Student: A phenylalanine in a loop marks the site on my target, a VapC45 PIN like domain-containing protein from Hyphomicrobiales.

The target sequence: MILIGDEHLSPKIIRAVCEVALRKGWRLDKVTGSDLCSREDEDWIEAFAGAGGNAILSADRAMLRRPTLMKKISDLKLIGIYLPSEWAEARRQYQAAHILYWWPKIEQTIETSAPGSAWIVPKGFNSGELRLYIDKQMPAPTKAAVK

My starting minibinder: DEDLFNEDADDDADFAELLRRLRRGELRDRLRDRANRRRAYRRFVRRARRRGPYFAILGLVLLYALIFADDDDDEFSDEEFERALERAA

Backbone model:
Amino acid sequence: MILIGDEHLSPKIIRAVCEVALRKGWRLDKVTGSDLCSREDEDWIEAFAGAGGNAILSADRAMLRRPTLMKKISDLKLIGIYLPSEWAEARRQYQAAHILYWWPKIEQTIETSAPGSAWIVPKGFNSGELRLYIDKQMPAPTKAAVK
Amino acid sequence: DEDLFNEDADDDADFAELLRRLRRGELRDRLRDRANRRRAYRRFVRRARRRGPYFAILGLVLLYALIFADDDDDEFSDEEFERALERAA
Repeated sequence: MILIGDEHLSPKIIRAVCEVALRKGWRLDKVTGSDLCSREDEDWIEAFAGAGGNAILSADRAMLRRPTLMKKISDLKLIGIYLPSEWAEARRQYQAAHILYWWPKIEQTIETSAPGSAWIVPKGFNSGELRLYIDKQMPAPTKAAVK
Repeated sequence: DEDLFNEDADDDADFAELLRRLRRGELRDRLRDRANRRRAYRRFVRRARRRGPYFAILGLVLLYALIFADDDDDEFSDEEFERALERAA
């Protein structure tokens, strides 16, 4: 699996995951400090997928409100992992702790989820699972739980 | 590799004791080794799932600080830690 962290994630957090948490044979790249960092989201995401990327990790909750971008990520068969809003603005060391706590579940979700799916990391430190993101543009819930 | 925390097994029975030893520097030299840090992380996260967020946040912040140097984990703010606990609840 080849992952990338967006510009909203500190390079220090990316390095911490690589140092202690990242599974053998997996790669976690960063947009910050790469030739992707000056590109619009649509451009660097497409370049990442074209280079064989599998999943994105983002602290940018605004991406979830951009349906054209989310469709592009899904059409490129990328798995999206998004921080909850409560942690997206936390100080780096606490945001790092939240990511490190959930990291085994993040990897498990990437392995077992449909390509093109989007997931939100829980805010709490519990034994739960990541939550499948469902586009808020859909009509009020009709009782059909769609995966 | 050798199981670092099994050599200290009697001292690893309690998550809070692991954190206390880490802060006293008793594990610092052993945790300079990358394989030992990875092993400590895996065991720490497994235990944290059975504990409240206080010890999970504290321990993971300490492990994070060890990756980047030796230095200033002294900037601990009670207010910021309490906010992190509220987020984690």

How do they meet?

Tutor: That residue is Phe125. It and the target's Tyr94 and Tyr101 meet the binder's fourth and fifth helices, while the third reaches the target's Glu19, Val20 and Leu100. All structures and binding changes here are computed, not measured. Replacements are in the binder, and the residues they touch are the target's. Each variant is built on and compared with the best design so far.

Student: What about Arg34Pro/Tyr41Arg? Arg34 forms a salt bridge with Glu19, and Tyr41 lies against Val20, Ala21 and Leu100.

Tutor: Computed binding goes down. Arg41 keeps those contacts, but Pro34 loses the bridge and may disturb the third helix.

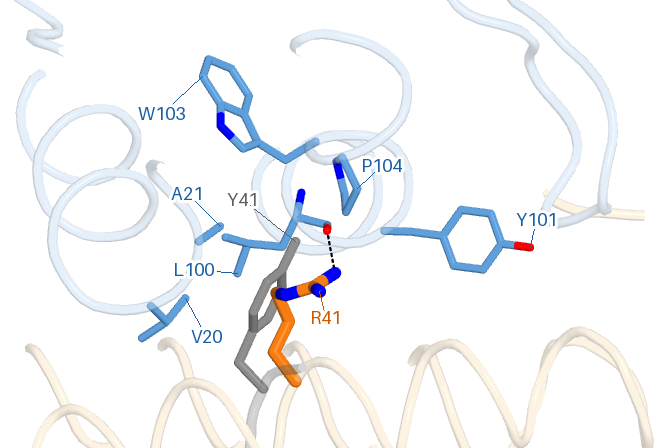
Tyr41Arg near target Val20, Ala21 and Leu100, with the old side chain gray, the new one orange and target residues blue. Throughout, dashed lines are the polar contacts of just the one model drawn; only those that persist from model to model count as bonds in the text.

Student: Pro53Phe/Arg87Ala? Pro53 touches Phe125, and Arg87 meets Trp87 and hydrogen-bonds to Glu86's backbone.

Tutor: Down goes computed binding. Phe53 adds Tyr101 and Asn126, but Ala87 loses contact, which may outweigh that gain.

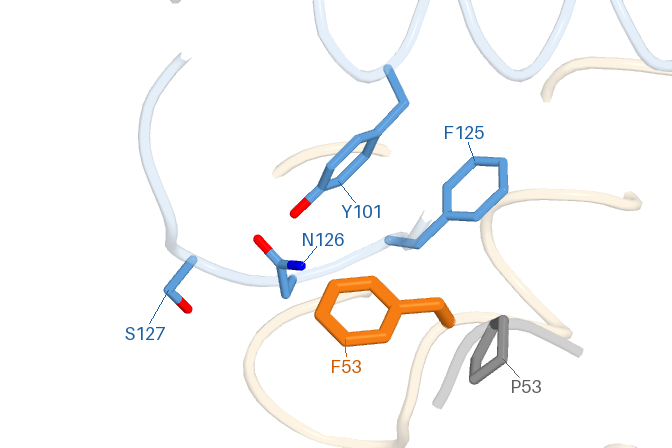
Pro53Phe beside target Tyr101, Phe125 and Asn126.

Student: Ala56Ile/Leu60Thr/Val61Met? Ala56 touches Phe125; Leu60 covers Ala97, Leu100 and Tyr101; Val61 meets Gln93 and Tyr94.

Tutor: Computed binding goes down sharply. Ile56 gains Tyr101, but Thr60 loses it and Met61 loses Gln93. Small, polar threonine probably suits this greasy patch poorly, though the replacements can't be separated.

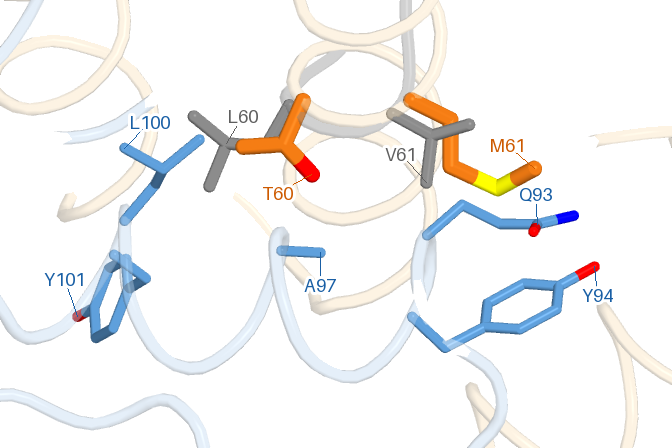
Leu60Thr and Val61Met among target Gln93, Tyr94, Ala97, Leu100 and Tyr101.

Student: Leu60Ile/Ile67Met/Glu80Asp? Leu60 fills that same patch, Ile67 touches Ala16, Glu19 and Val20, and Glu80 touches Arg91.

Tutor: This sends computed binding down. Ile60 keeps its partners, Met67 loses Glu19, and Asp80, perhaps too short, no longer reaches Arg91.

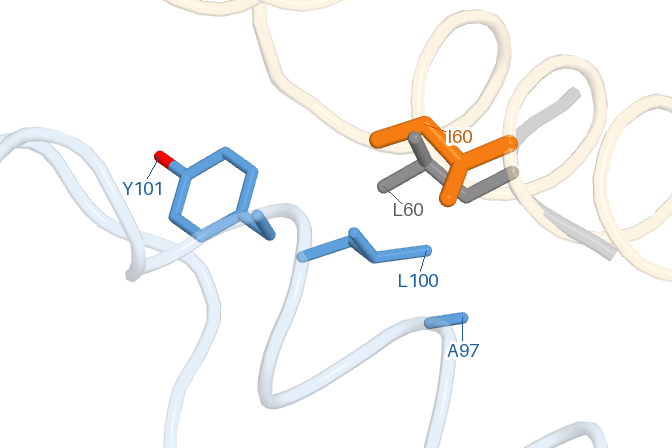
Leu60Ile against target Ala97, Leu100 and Tyr101.

Student: Val61His/Ile67Asn? Val61 sits by Gln93 and Tyr94, Ile67 by Ala16, Glu19 and Val20.

Tutor: Computed binding barely moves. His61 keeps both neighbors and Asn67 lets go, suggesting position 67 contributes little.

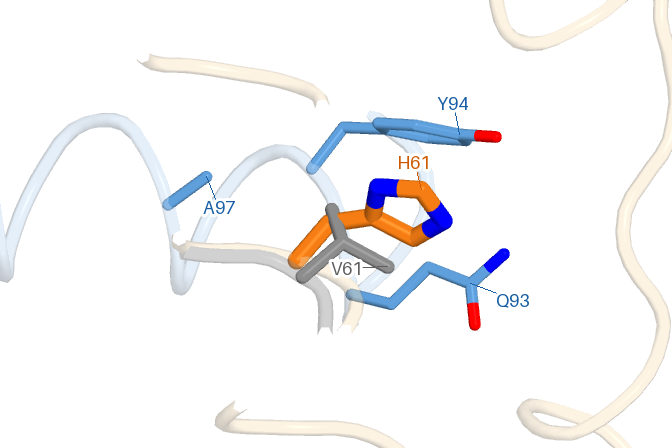
Val61His beside target Gln93 and Tyr94.

Student: Arg38Tyr/Pro53Val? Arg38 touches Val20 and hydrogen-bonds to the backbones of Glu19 and Leu22; Pro53 rests on Phe125.

Tutor: Computed binding stays about level. Val53 only grazes Phe125, and Tyr38 trades the hydrogen bonds for contact with Ala21, Leu22 and Arg23. Binder Arg34 takes over those bonds, perhaps compensating.

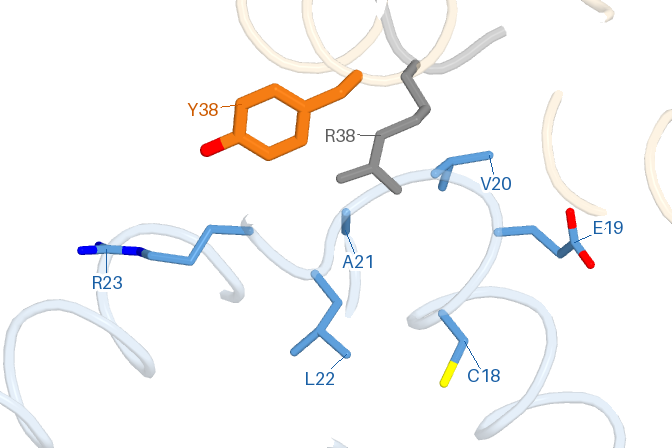
Arg38Tyr near target Glu19, Ala21, Leu22 and Arg23.

Student: Ala40Leu/Ala84Tyr? Ala40 has no lasting partner, and Ala84 touches Tyr94.

Tutor: Computed binding goes up, and both are carried forward. Leu40 stays off the target, while Tyr84 meets Trp87, Tyr94 and Phe125 and hydrogen-bonds to Tyr94's backbone. Filling that aromatic cluster is the likelier cause.

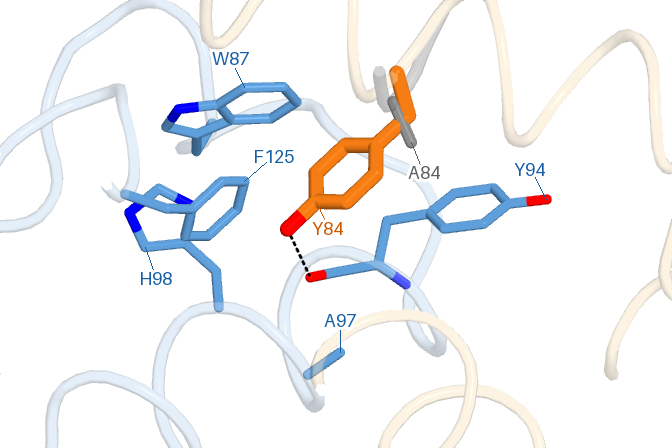
Ala84Tyr among target Trp87, Tyr94 and Phe125.

Student: Tyr64Leu/Glu75Asp? Tyr64 spans Lys12, Ala16, Arg92, Gln93 and Ala96, while Glu75 brushes Gln93.

Tutor: Here computed binding goes down. Asp75 gains a backbone hydrogen bond with Gln93, but Leu64 shifts to Ala96, Ala97 and Leu100. Bridging the two target helices there probably takes a ring.

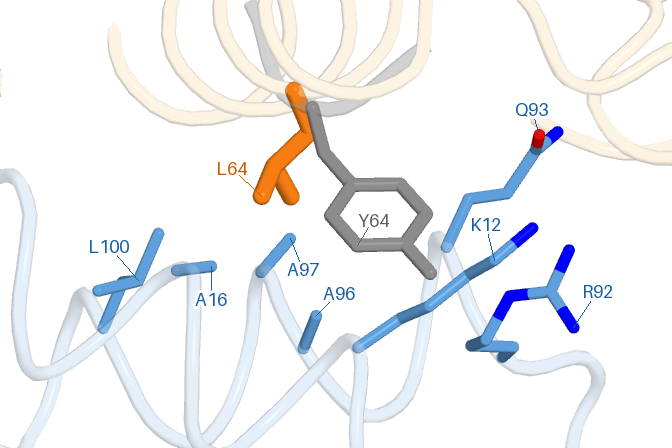
Tyr64Leu with target Lys12, Ala16, Arg92, Ala96 and Leu100.

Student: Val45Glu/Phe68Lys? Val45 skims Leu100 and Pro104; Phe68 covers Arg15, Ala16, Glu19 and Val20.

Tutor: Computed binding goes a long way down. Glu45 touches Pro104, and Lys68 reaches only Lys12. Both put charge by nonpolar surface, and lysine faces a like charge, so either could be costly.

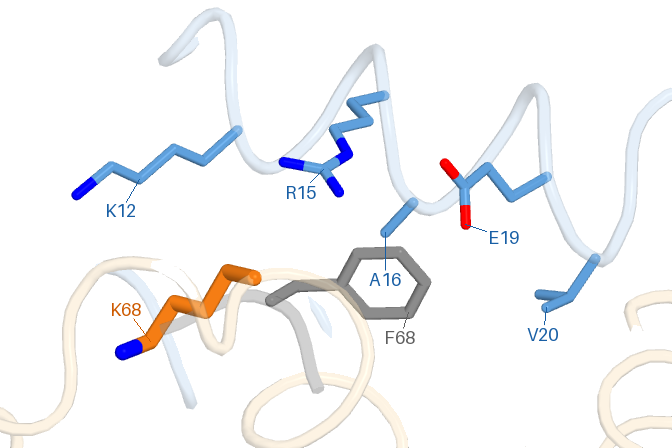
Phe68Lys near target Lys12, Arg15, Ala16, Glu19 and Val20.

Student: Arg34Leu/Val45Met/Tyr64Phe? Arg34 now hydrogen-bonds to Cys18's backbone, Val45 skims Leu100 and Pro104, and Tyr64 stretches from Lys12 to Ala96.

Tutor: Up goes computed binding, so all three stay. Leu34 touches Glu19, Met45 reaches Tyr101 and Pro104, and Phe64 adds Ile13. Better nonpolar packing is plausible, but no single replacement can take the credit.

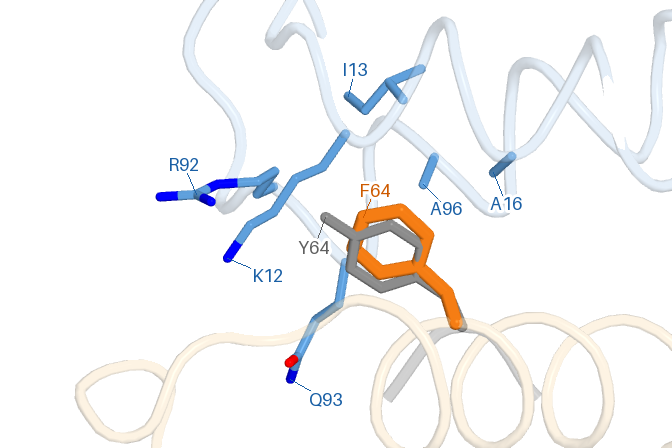
Tyr64Phe among target Lys12, Ile13, Ala16, Arg92, Gln93 and Ala96.

Student: And the reversals Phe64Tyr/Tyr84Ala? Phe64's partners include Ile13, and Tyr84 meets Trp87, Tyr94 and Phe125.

Tutor: Computed binding goes down. Tyr64 hydrogen-bonds to Arg92 but loses Ile13; Ala84 loses Phe125 and its hydrogen bond. That fits the earlier gains without telling us which ring matters more.

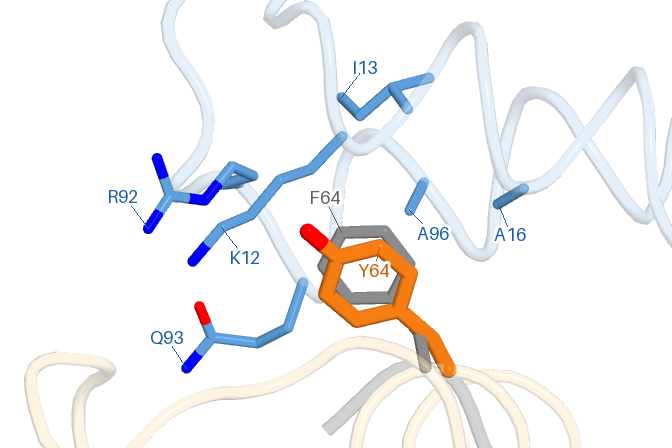
Phe64Tyr beside target Ile13, Ala16 and Arg92.

Student: Arg47His/Pro53Trp? Arg47 makes no stable contact, and Pro53 now touches Tyr101 and Phe125.

Tutor: With these, computed binding goes up, and both are kept. His47 stays clear of the target. Trp53 holds both aromatic partners and hydrogen-bonds to Asn126, probably helping through its broad ring and NH group, although binder Tyr84 slips off Phe125.

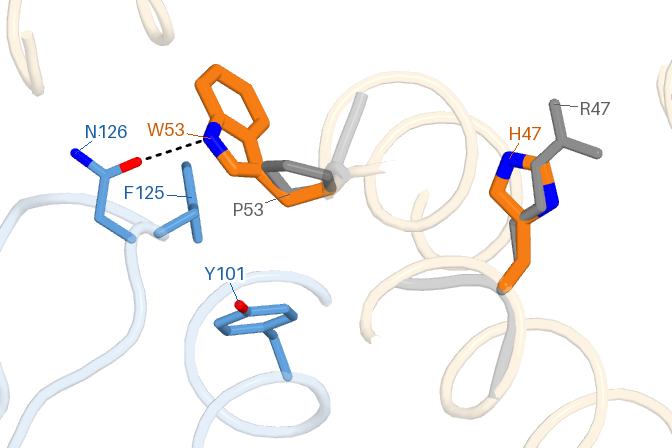
Pro53Trp and Arg47His, with target Tyr101, Phe125 and Asn126.

Student: Tyr41His/Asp74Glu? Tyr41 covers Val20, Ala21 and Leu100, hydrogen-bonding to Leu100's backbone; Asp74 pairs with Arg91.

Tutor: Computed binding is essentially unchanged. His41 preserves the packing and hydrogen bond, adding Pro104, and Glu74 keeps the salt bridge. Each seems to do its predecessor's job.

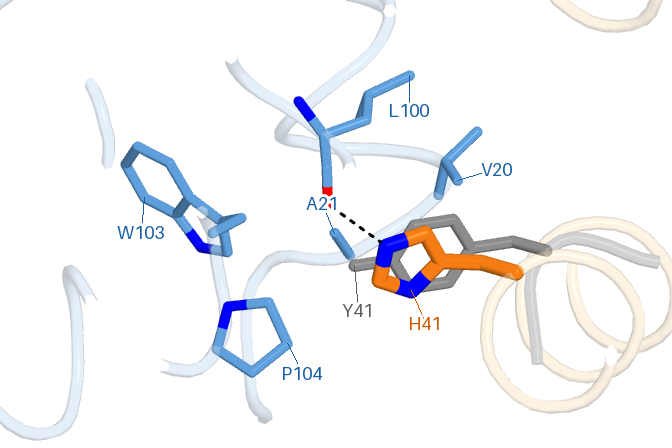
Tyr41His near target Val20, Ala21, Leu100 and Pro104.

Student: Leu34Trp/Phe68Thr/Phe81Tyr? Leu34 touches Glu19; Phe68 covers Arg15, Ala16 and Glu19; Phe81 touches Tyr94.

Tutor: The variant takes computed binding down. Trp34 and Tyr81 lose contact, Thr68 meets only Lys12, and binder Asp70 loses its salt bridge to Lys12. As with lysine, removing the ring at 68 may contribute.

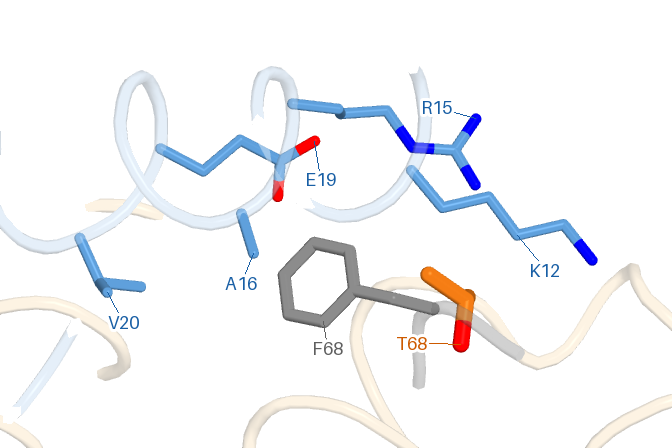
Phe68Thr near target Lys12, Arg15, Ala16 and Glu19.

Student: Phe64Leu/Phe81Leu? Phe64 spans the helices carrying Ile13 and Ala96, and Phe81 leans on Tyr94.

Tutor: Computed binding goes down. Leu81 keeps Tyr94, but Leu64 again retreats to Ala96, Ala97 and Leu100, strengthening the case for a ring there.

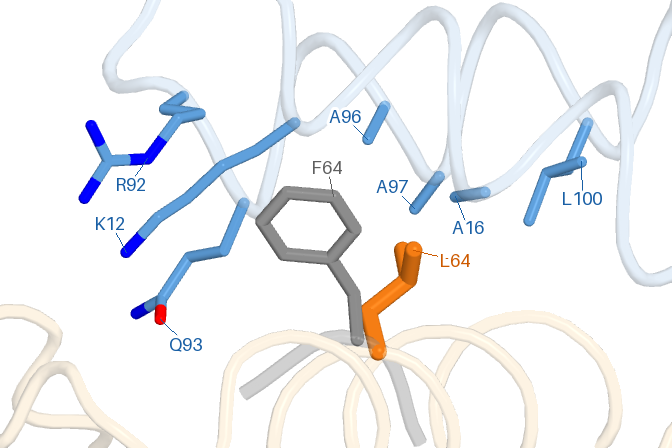
Phe64Leu with target Lys12, Ala16, Ala96, Ala97 and Leu100.

Student: Tyr41Val/Trp53Leu/Phe76Trp? Tyr41 links Val20 and Ala21 to Leu100; Trp53 meets Tyr101, Phe125 and Asn126; Phe76 touches Tyr94.

Tutor: Computed binding goes down steeply. Val41 keeps only Val20, Leu53 loses the Asn126 hydrogen bond, and Trp76 loses contact. Valine looks too short to reach Leu100, though the losses may add up.

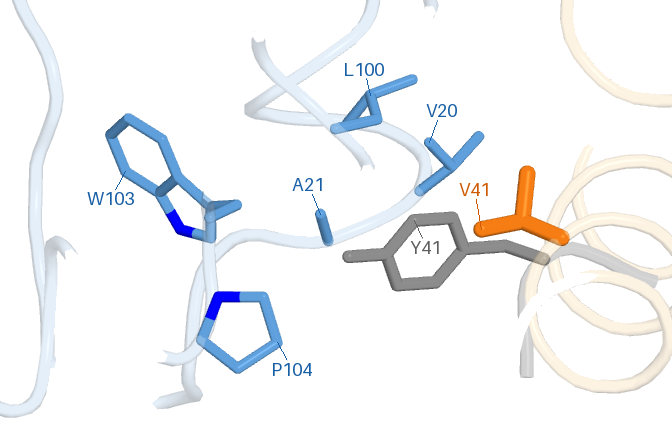
Tyr41Val near target Val20, Ala21 and Leu100.

Student: Trp53Met/Ile57Phe/Leu85Met? All three old residues touch Phe125; Trp53 and Ile57 also meet Tyr101, and Trp53 bonds to Asn126.

Tutor: Computed binding holds roughly steady. Met53 loses the hydrogen bond, Met85 keeps Phe125, and Phe57 exchanges Tyr101 for Trp87, Ala97 and His98. Its wider reach may offset losing tryptophan.

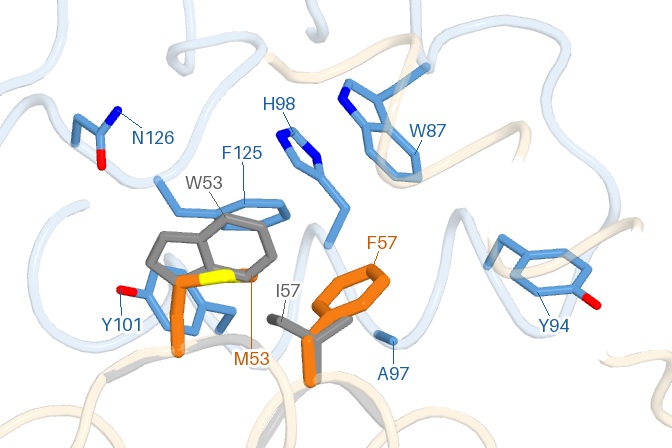
Ile57Phe and Trp53Met among target Trp87, Ala97, His98, Tyr101 and Phe125.

Student: Arg37His/Asp70Asn? Arg37 forms a salt bridge with Glu19, close to the like charge of Arg15, and Asp70 forms one with Lys12.

Tutor: Computed binding goes down. His37 still hydrogen-bonds to Glu19, but Asn70 loses contact. Giving up both charge pairs probably costs more than easing the repulsion saves.

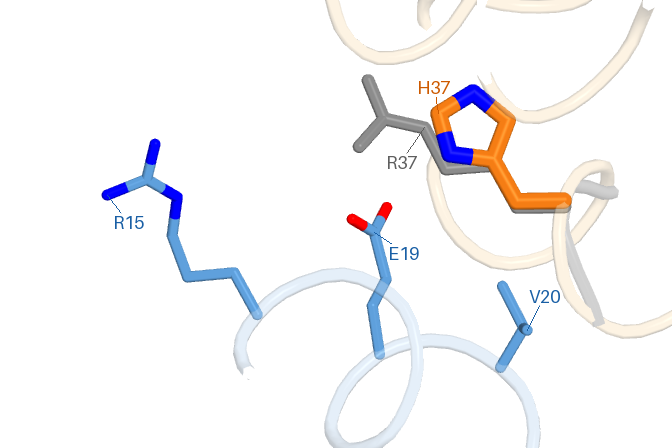
Arg37His beside target Arg15, Glu19 and Val20.

Student: Which design comes out best overall?

Tutor: The one carrying Arg34Leu/Ala40Leu/Val45Met/Arg47His/Pro53Trp/Tyr64Phe/Ala84Tyr. Its computed binding is far above the start's, and its interface is predicted with confidence.

Its sequence: DEDLFNEDADDDADFAELLRRLRRGELRDRLRDLANRRRLYRRFMRHARRRGWYFAILGLVLLFALIFADDDDDEFSDEEFERYLERAA

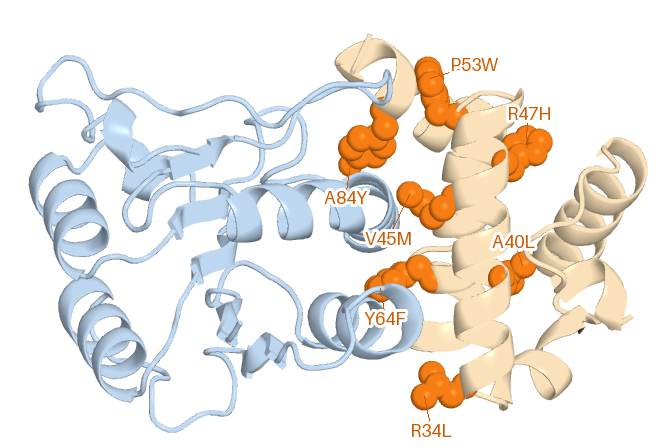
The whole final complex, with the target pale blue, the binder pale orange and side chains that differ from the start as orange spheres.

Student: So what does this target want from a binder?

Tutor: The predictions favor broad nonpolar coverage, led by rings. Binder position 64 suits phenylalanine between the target's Ile13 and Ala96, and 68 suits it over Arg15 and Ala16. Tyrosine at 84 fits by Trp87 and Tyr94, and tryptophan at 53 by Tyr101, Phe125 and Asn126, though methionine serves there alongside binder Phe57. Position 41 suits tyrosine or histidine reaching Leu100's backbone, while binder Met45 and Leu60 cover the surface around Tyr101.

Around that core, they favor complementary charges: binder Arg37 for the target's Glu19, Asp70 for Lys12, and acids at 74 and 80 for Arg91. They argue against leucine at 64, valine at 41, threonine at 60 or 68, charge at 45 or 68, and proline at 34. Since every variant combines replacements, each of these preferences remains an inference.